The starting design is a 116-residue nanobody modelled against the strands and neighbouring helix of coenzyme PQQ synthesis protein D (PqqD) from Zetaproteobacteria. All structures and binding effects described here are computed predictions, not measurements.

Target sequence: MALNMSDVVRRNPEIVHSDMDGETVMMSVNEGSYYGLNGVGSQIWELLEQEMSVDAICTELLGHFDVEEEQCRSEVLTFLEEMATSNVIEIA

Starting design: QLQLVESGGGLVQAGGSLRLSCTASGSASMMGWFRQGPGKEREFVAVISPESGKTYYVDSVKGRFTISRDNAKNTLYLQMNSLKSEDTAVYYCAAIEYGGILFKYWGKGTRVTVSS

Predicted structure:
Amino acid sequence: MALNMSDVVRRNPEIVHSDMDGETVMMSVNEGSYYGLNGVGSQIWELLEQEMSVDAICTELLGHFDVEEEQCRSEVLTFLEEMATSNVIEIA
Amino acid sequence: QLQLVESGGGLVQAGGSLRLSCTASGSASMMGWFRQGPGKEREFVAVISPESGKTYYVDSVKGRFTISRDNAKNTLYLQMNSLKSEDTAVYYCAAIEYGGILFKYWGKGTRVTVSS
């Protein structure tokens, strides 16, 4: 699923999750599917306690990681698109 | 692609122990054990991240079950102690491939029956 920097994303409310000290295990109640997020994906998941634009997510992550701005945007978009394709997040 | 084969299930009395094994055909970013009891939905039991070594357990098995991995053998283990009748289920090994987030690869399962 293609996303733009101005898109607003949110957690799919049907996802149940547990924290693994910086990693996340999740389950889709309706689909019975299970997912796992690594440290970056878990950080994005935590930011999405409230819906946020892709641009806002990038801004927050740039504050926590020593990474080039354009690389951050590209990697965040790729990760959010994977999460959206897996129905872990949705476009608001 | 990634193939998972479970073993070690069987019949055991309540209070007993079993160790399940799952051999993987390759490496995974996260591996875990799931189970499905008679007439119940499949549920999460335990997960391990092979690279970080971090683990997480469902509350009902904490202190009784231990997940571990032998990276040299690509083998996942579940040591189950103090077994209860409610632990009766088919136990599945599952894995996430590198670059993914979905537990996409599943074994066929190994049956555990705990008799009272």

Numbering runs sequentially along each chain, without an antibody scheme. Binder Ile101 and Phe103 form backbone hydrogen bonds with target Gly36 and Tyr34, and binder Phe34, Arg42, Ile96, Leu102 and Trp106 gather along the same strand. Binder Met30, Val47 and Tyr56 surround target Met20.

The first design carries M30F, replacing a methionine that rests on target Met20. Following this mutation, the complex is predicted to be more stable, and the design becomes the parent sequence. Phe30 lies against target Glu23, Gly36 and Leu37, where a broad, rigid ring probably fills the space better.

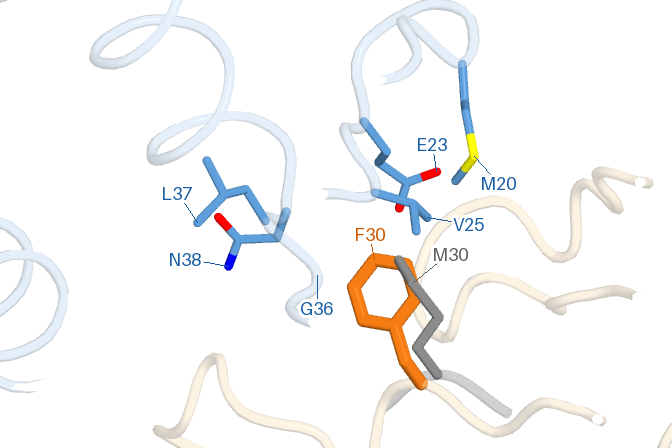
M30F is shown near target Met20, Glu23, Gly36 and Leu37, with the old side chain gray, the new one orange and the target blue. Here and below, any dashes link polar atoms that lie close in one sampled model; the text counts only contacts that most of the models share.

The next design combines S52Y and I101H. Ser52 hydrogen-bonds to target Glu23, while Ile101 nestles among target Tyr35, Leu37, Glu82, Met83, Ser86 and Val88. Relative to the parent sequence, the pair makes the modelled interaction weaker. Tyr52 finds no steady partner. His101 keeps the backbone bond and hydrogen-bonds to target Glu82, but may suit this largely nonpolar pocket less well.

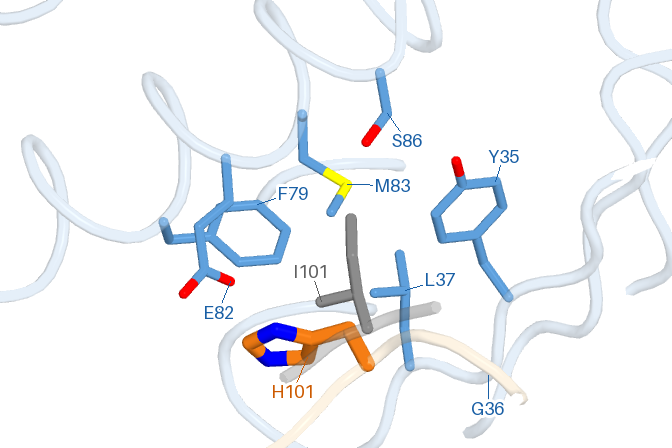
I101H is shown with target Leu37, Phe79, Glu82 and Met83.

F30R replaces the ring lying against target Glu23, Gly36 and Leu37. This mutation is expected to lower affinity sharply, and no reliable binding arrangement emerges. Although Glu23 offers an opposite charge, partly burying arginine probably costs more than pairing would return.

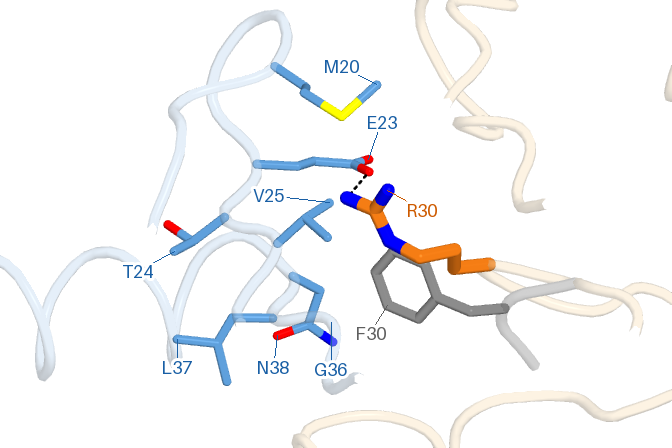
F30R is shown with target Glu23, Gly36 and Leu37.

L102F enlarges a side chain that rests on target Tyr35. Following it, the binder is predicted to bind much more weakly. Its placement becomes uncertain, so one can only suspect that the ring is hard to accommodate between the two binder residues that pair with the target strand.

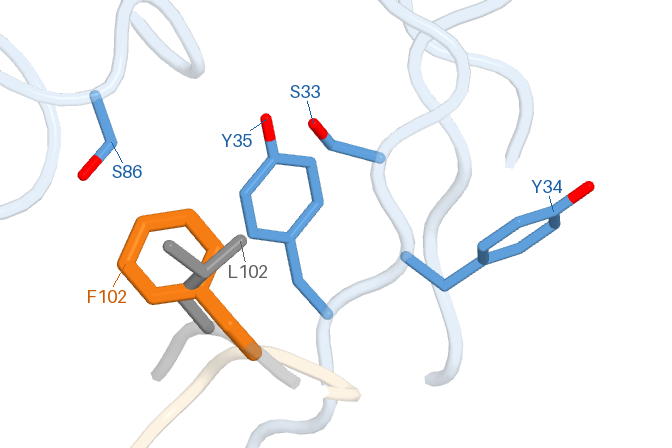
L102F is shown beside target Ser33, Tyr34 and Tyr35.

I96L moves the branch point of a side chain touching target Gly36. It is expected to weaken binding greatly, and leaves no dependable model of the complex. Glycine exposes the target backbone to close approach, so the fit may depend on isoleucine's exact shape.

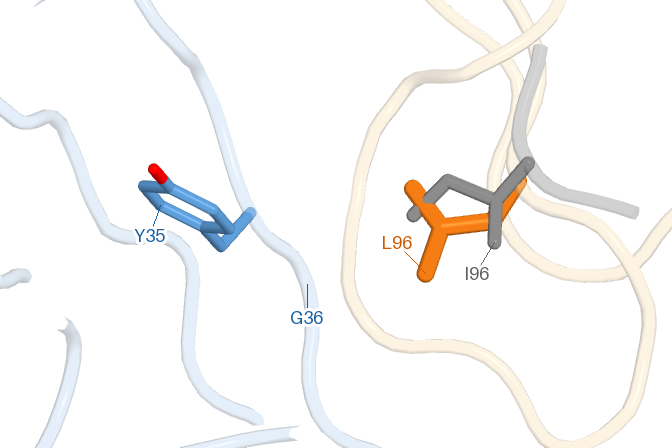
I96L is shown against target Tyr35 and Gly36.

E51D and S52G come together. Glu51 hydrogen-bonds to target Asn38 near the like charge of target Glu23, which is Ser52's partner. With both mutations, the computed complex is far less stable and has no settled geometry. Glycine removes a hydroxyl and may loosen the loop, while aspartate shortens the acid's reach; their effects cannot be separated.

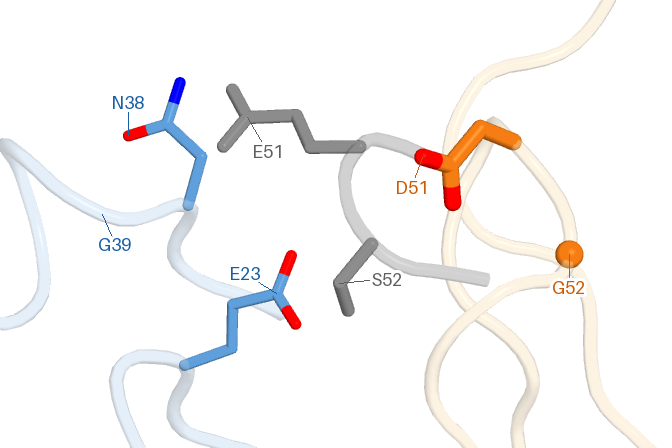
E51D and S52G are overlaid on the parent's pose near target Glu23 and Asn38.

I96A trims the isoleucine over target Gly36 to a methyl side chain. Compared with the parent sequence, it makes the predicted interaction much weaker, with no trustworthy contacts. Alanine probably leaves a gap, and together with the leucine result this suggests that both volume and shape matter.

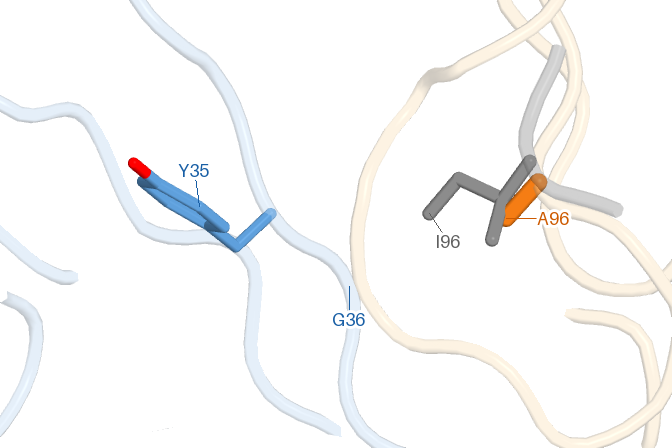
I96A is shown against target Tyr35 and Gly36.

S49Y and Y56L replace a serine bonded to target Glu23 and a tyrosine that lies on target Met20 and bonds to its backbone. The pair is expected to lower affinity. Tyr49 bonds to the backbone of target Ser18 and touches Met20, Glu23, Thr24 and Val25, but Leu56 only grazes Ser18, and binder Val47 loses Met20. The new ring may displace more useful packing than it supplies.

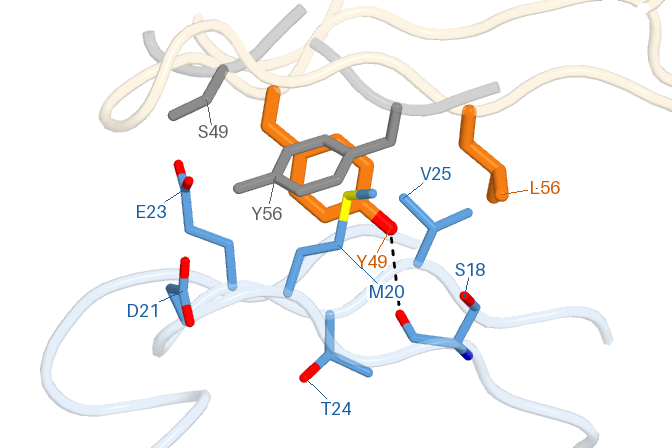
S49Y and Y56L are shown with target Ser18, Met20, Glu23 and Val25.

Another design joins S49E to L102F, altering the partners of target Glu23 and Tyr35. This binder is predicted to bind far more weakly, and cannot be placed reliably. Glu49 might repel Glu23, but L102F already had a large effect alone, so little is learned about position 49.

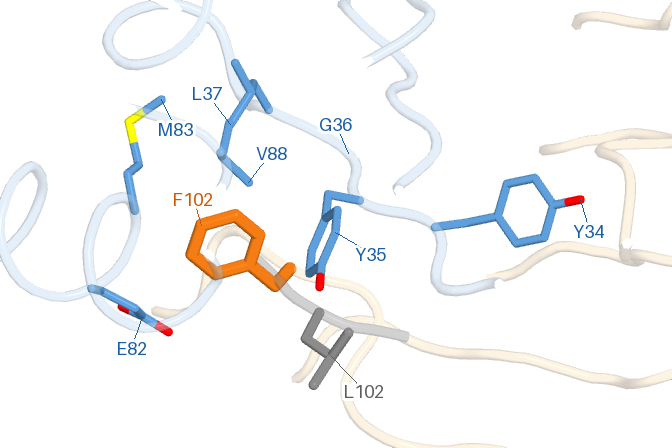
L102F is shown with target Tyr34, Tyr35, Leu37 and Met83.

E51S removes the acid that bonds to target Asn38 and sits close to target Glu23. It is expected to weaken binding. Ser51 hydrogen-bonds to Glu23 instead of Asn38. Exchanging a repulsion for a hydrogen bond looks reasonable, and the contacts do not clearly explain the loss.

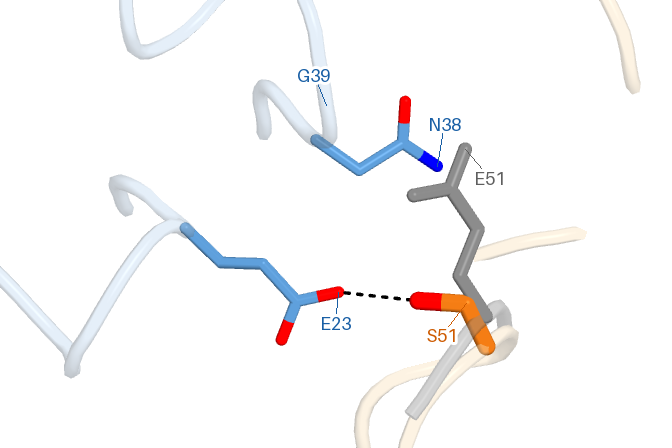
E51S is shown near target Glu23, Asn38 and Gly39.

Y56F removes the hydroxyl bonded to target Met20, while F103V shrinks a residue that covers target Tyr34 and Tyr35. Following these mutations, the complex is predicted to be much less stable, and its arrangement is unresolved. The lost hydrogen bond, the lost aromatic surface or both could be responsible.

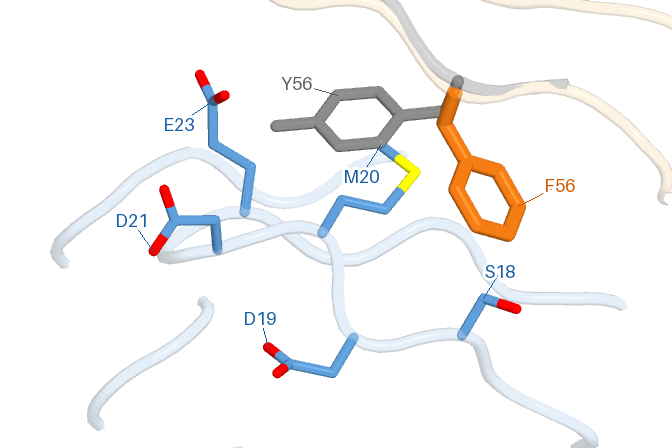
Y56F is overlaid on the parent's pose near target Ser18, Met20 and Asp21.

S49K and P50Y change the serine bonded to target Glu23 and a proline that just brushes it. Relative to the parent sequence, they make the computed interaction far weaker, with no convincing docking. Two large side chains may crowd or reshape the loop, whatever attraction lysine offers.

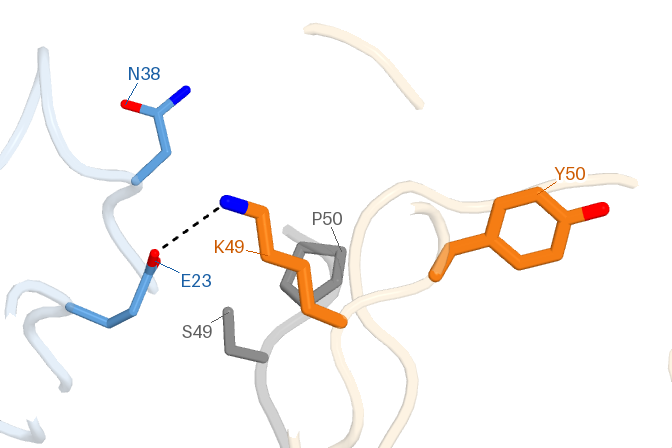
S49K and P50Y are shown near target Glu23 and Asn38.

S52K and I101K put lysines in place of another serine bonded to target Glu23 and the isoleucine beside target Leu37 and Met83. They are expected to lower affinity greatly. No contacts can be assigned with confidence, but a charge in the nonpolar pocket is a plausible cost, as is losing the serine's bond.

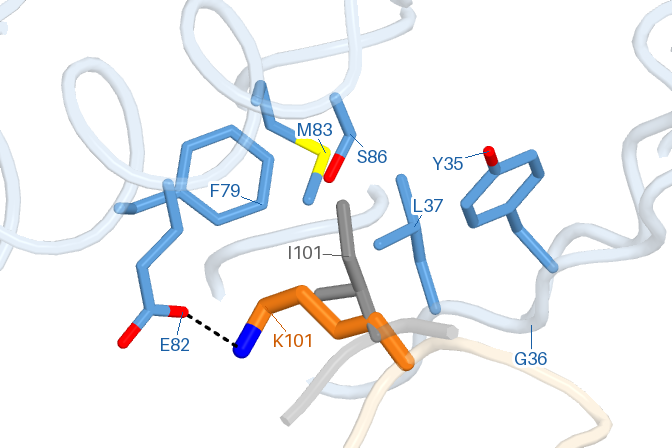
I101K is shown with target Tyr35, Leu37, Glu82 and Met83.

E51G and K54S remove the glutamate bonded to target Asn38 and a lysine that forms a salt bridge with target Asp21. The binder is predicted to bind about as strongly as before, and the parent sequence stays. Gly51 makes no lasting contact, and Ser54 only skims target Met20, Asp21 and Glu23. Both polar links seem dispensable, unless opposing effects cancel.

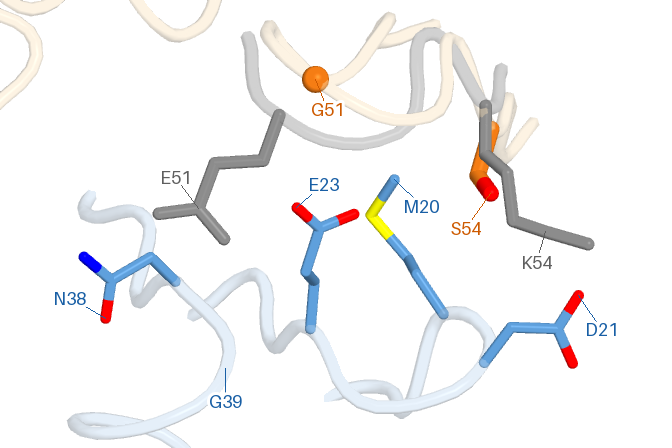
K54S and E51G are shown with target Asp21, Glu23 and Asn38.

K54S is next paired with L102E, changing the lysine at target Asp21 and the leucine on target Tyr35. The pair is expected to improve binding greatly, and both mutations enter the parent sequence. Glu102 still lies on Tyr35, Ser54 brushes target Met20 and Asp21, and binder Val47 gains target Val25. Glutamate may pack through its methylenes while turning its charge to water. The previous design hints that L102E matters more, though neither mutation is tested alone.

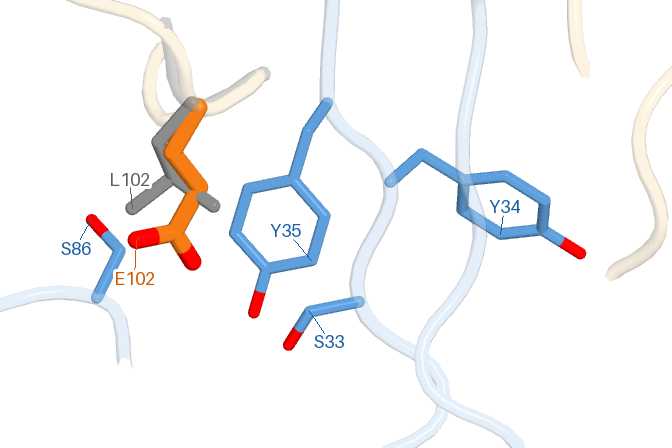
L102E is shown beside target Ser33, Tyr35 and Ser86.

F30L substitutes leucine for the ring spanning target Glu23, Gly36 and Leu37. The modelled complex is then far less stable than with the new parent sequence. Leu30 reaches only Gly36, suggesting that hydrophobicity without the ring's breadth is insufficient.

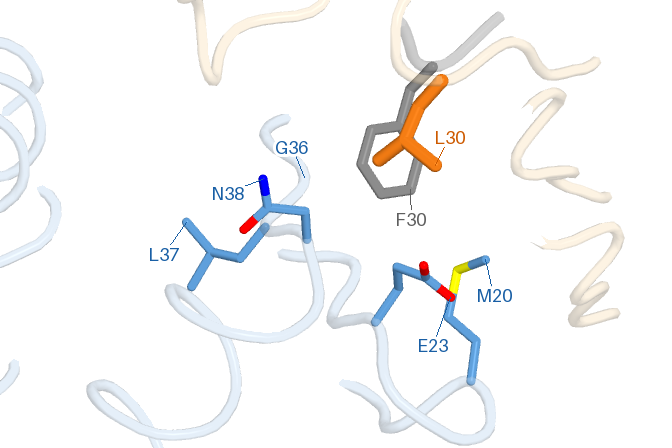
F30L is shown with target Glu23, Gly36 and Leu37.

F30M replaces the same ring, together with E51S at a glutamate that now has no steady target contact. Against the parent sequence, they make the predicted interaction much weaker. Met30 touches only target Gly36, Ser51 grazes target Glu23, and binder Ser52 loses its bond to Glu23. Earlier single changes suggest that both mutations could contribute.

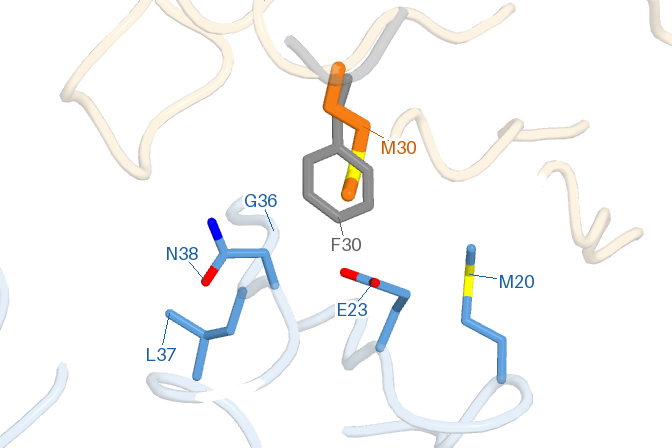
F30M is shown with target Met20, Glu23, Gly36 and Leu37.

T55Y and E102I alter a threonine at the fringe of target Met20 and the glutamate on target Tyr35. They are expected to lower affinity steeply. Tyr55 and Ile102 keep those same contacts, which therefore do not explain the result. A preference for glutamate over hydrophobic residues at 102 would fit, but T55Y may share the blame.

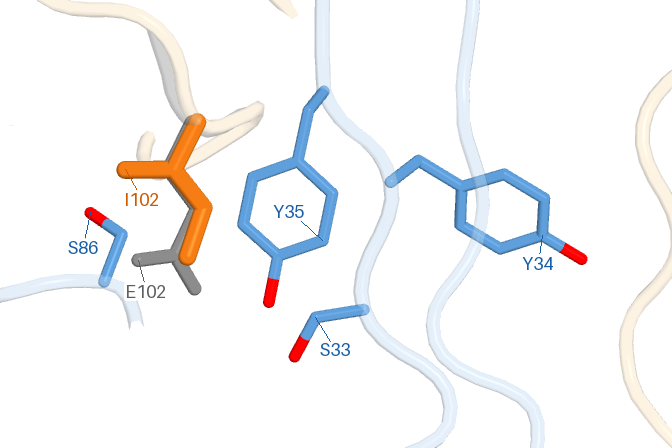
E102I is shown beside target Ser33, Tyr35 and Ser86.

V47I and P50V change a valine resting on target Met20 and Val25 and the proline grazing target Glu23. They are expected to improve binding, and both are kept. Ile47 retains both partners, Val50 has no steady contact, and binder Phe103 loses target Tyr35. The extra carbon at 47 may tighten packing, or replacing proline may relax the loop.

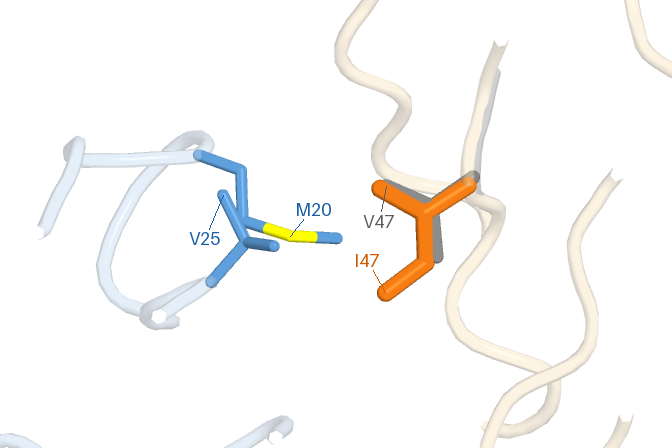
V47I is shown against target Met20 and Val25.

This last design is the best overall, carrying M30F, V47I, P50V, K54S and L102E. It is predicted to bind far better than the starting design, with a confidently modelled interface.

Final design: QLQLVESGGGLVQAGGSLRLSCTASGSASFMGWFRQGPGKEREFVAIISVESGSTYYVDSVKGRFTISRDNAKNTLYLQMNSLKSEDTAVYYCAAIEYGGIEFKYWGKGTRVTVSS

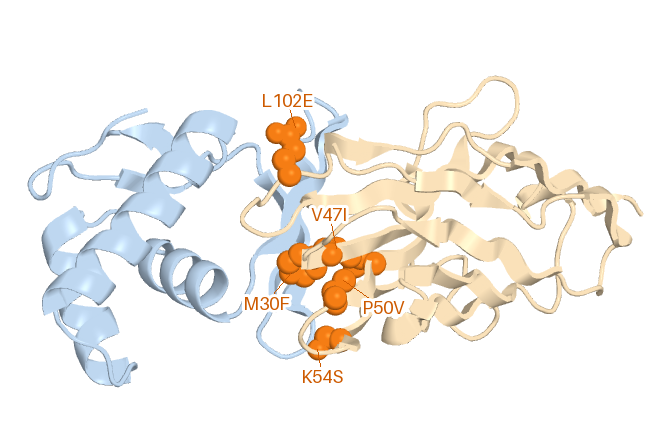
The final complex is shown with the target pale blue, the binder pale orange and side chains that differ from the start as orange spheres.

The predictions favor a binder whose backbone pairs with target Gly36 and Tyr34 through positions 101 and 103. Around that pairing they favor phenylalanine at 30 and isoleucine at 96, the preferences best supported by single mutations. Combined mutations support isoleucine at 101 for the pocket by target Leu37 and Met83, glutamate at 102 and phenylalanine at 103. Target Met20 and Val25 appear well served by binder Ile47 and Tyr56, and target Glu23 by small hydrogen-bond donors at 49 and 52. A salt bridge from position 54 seems unnecessary.

The predictions disfavor aliphatic residues or arginine at 30, reshaping or shrinking 96, and phenylalanine at 102. Designs with bulky or charged residues at 49 and 52, or polar ones at 101, also fare worse, so a nearby target acid is not reason enough to add a positive charge.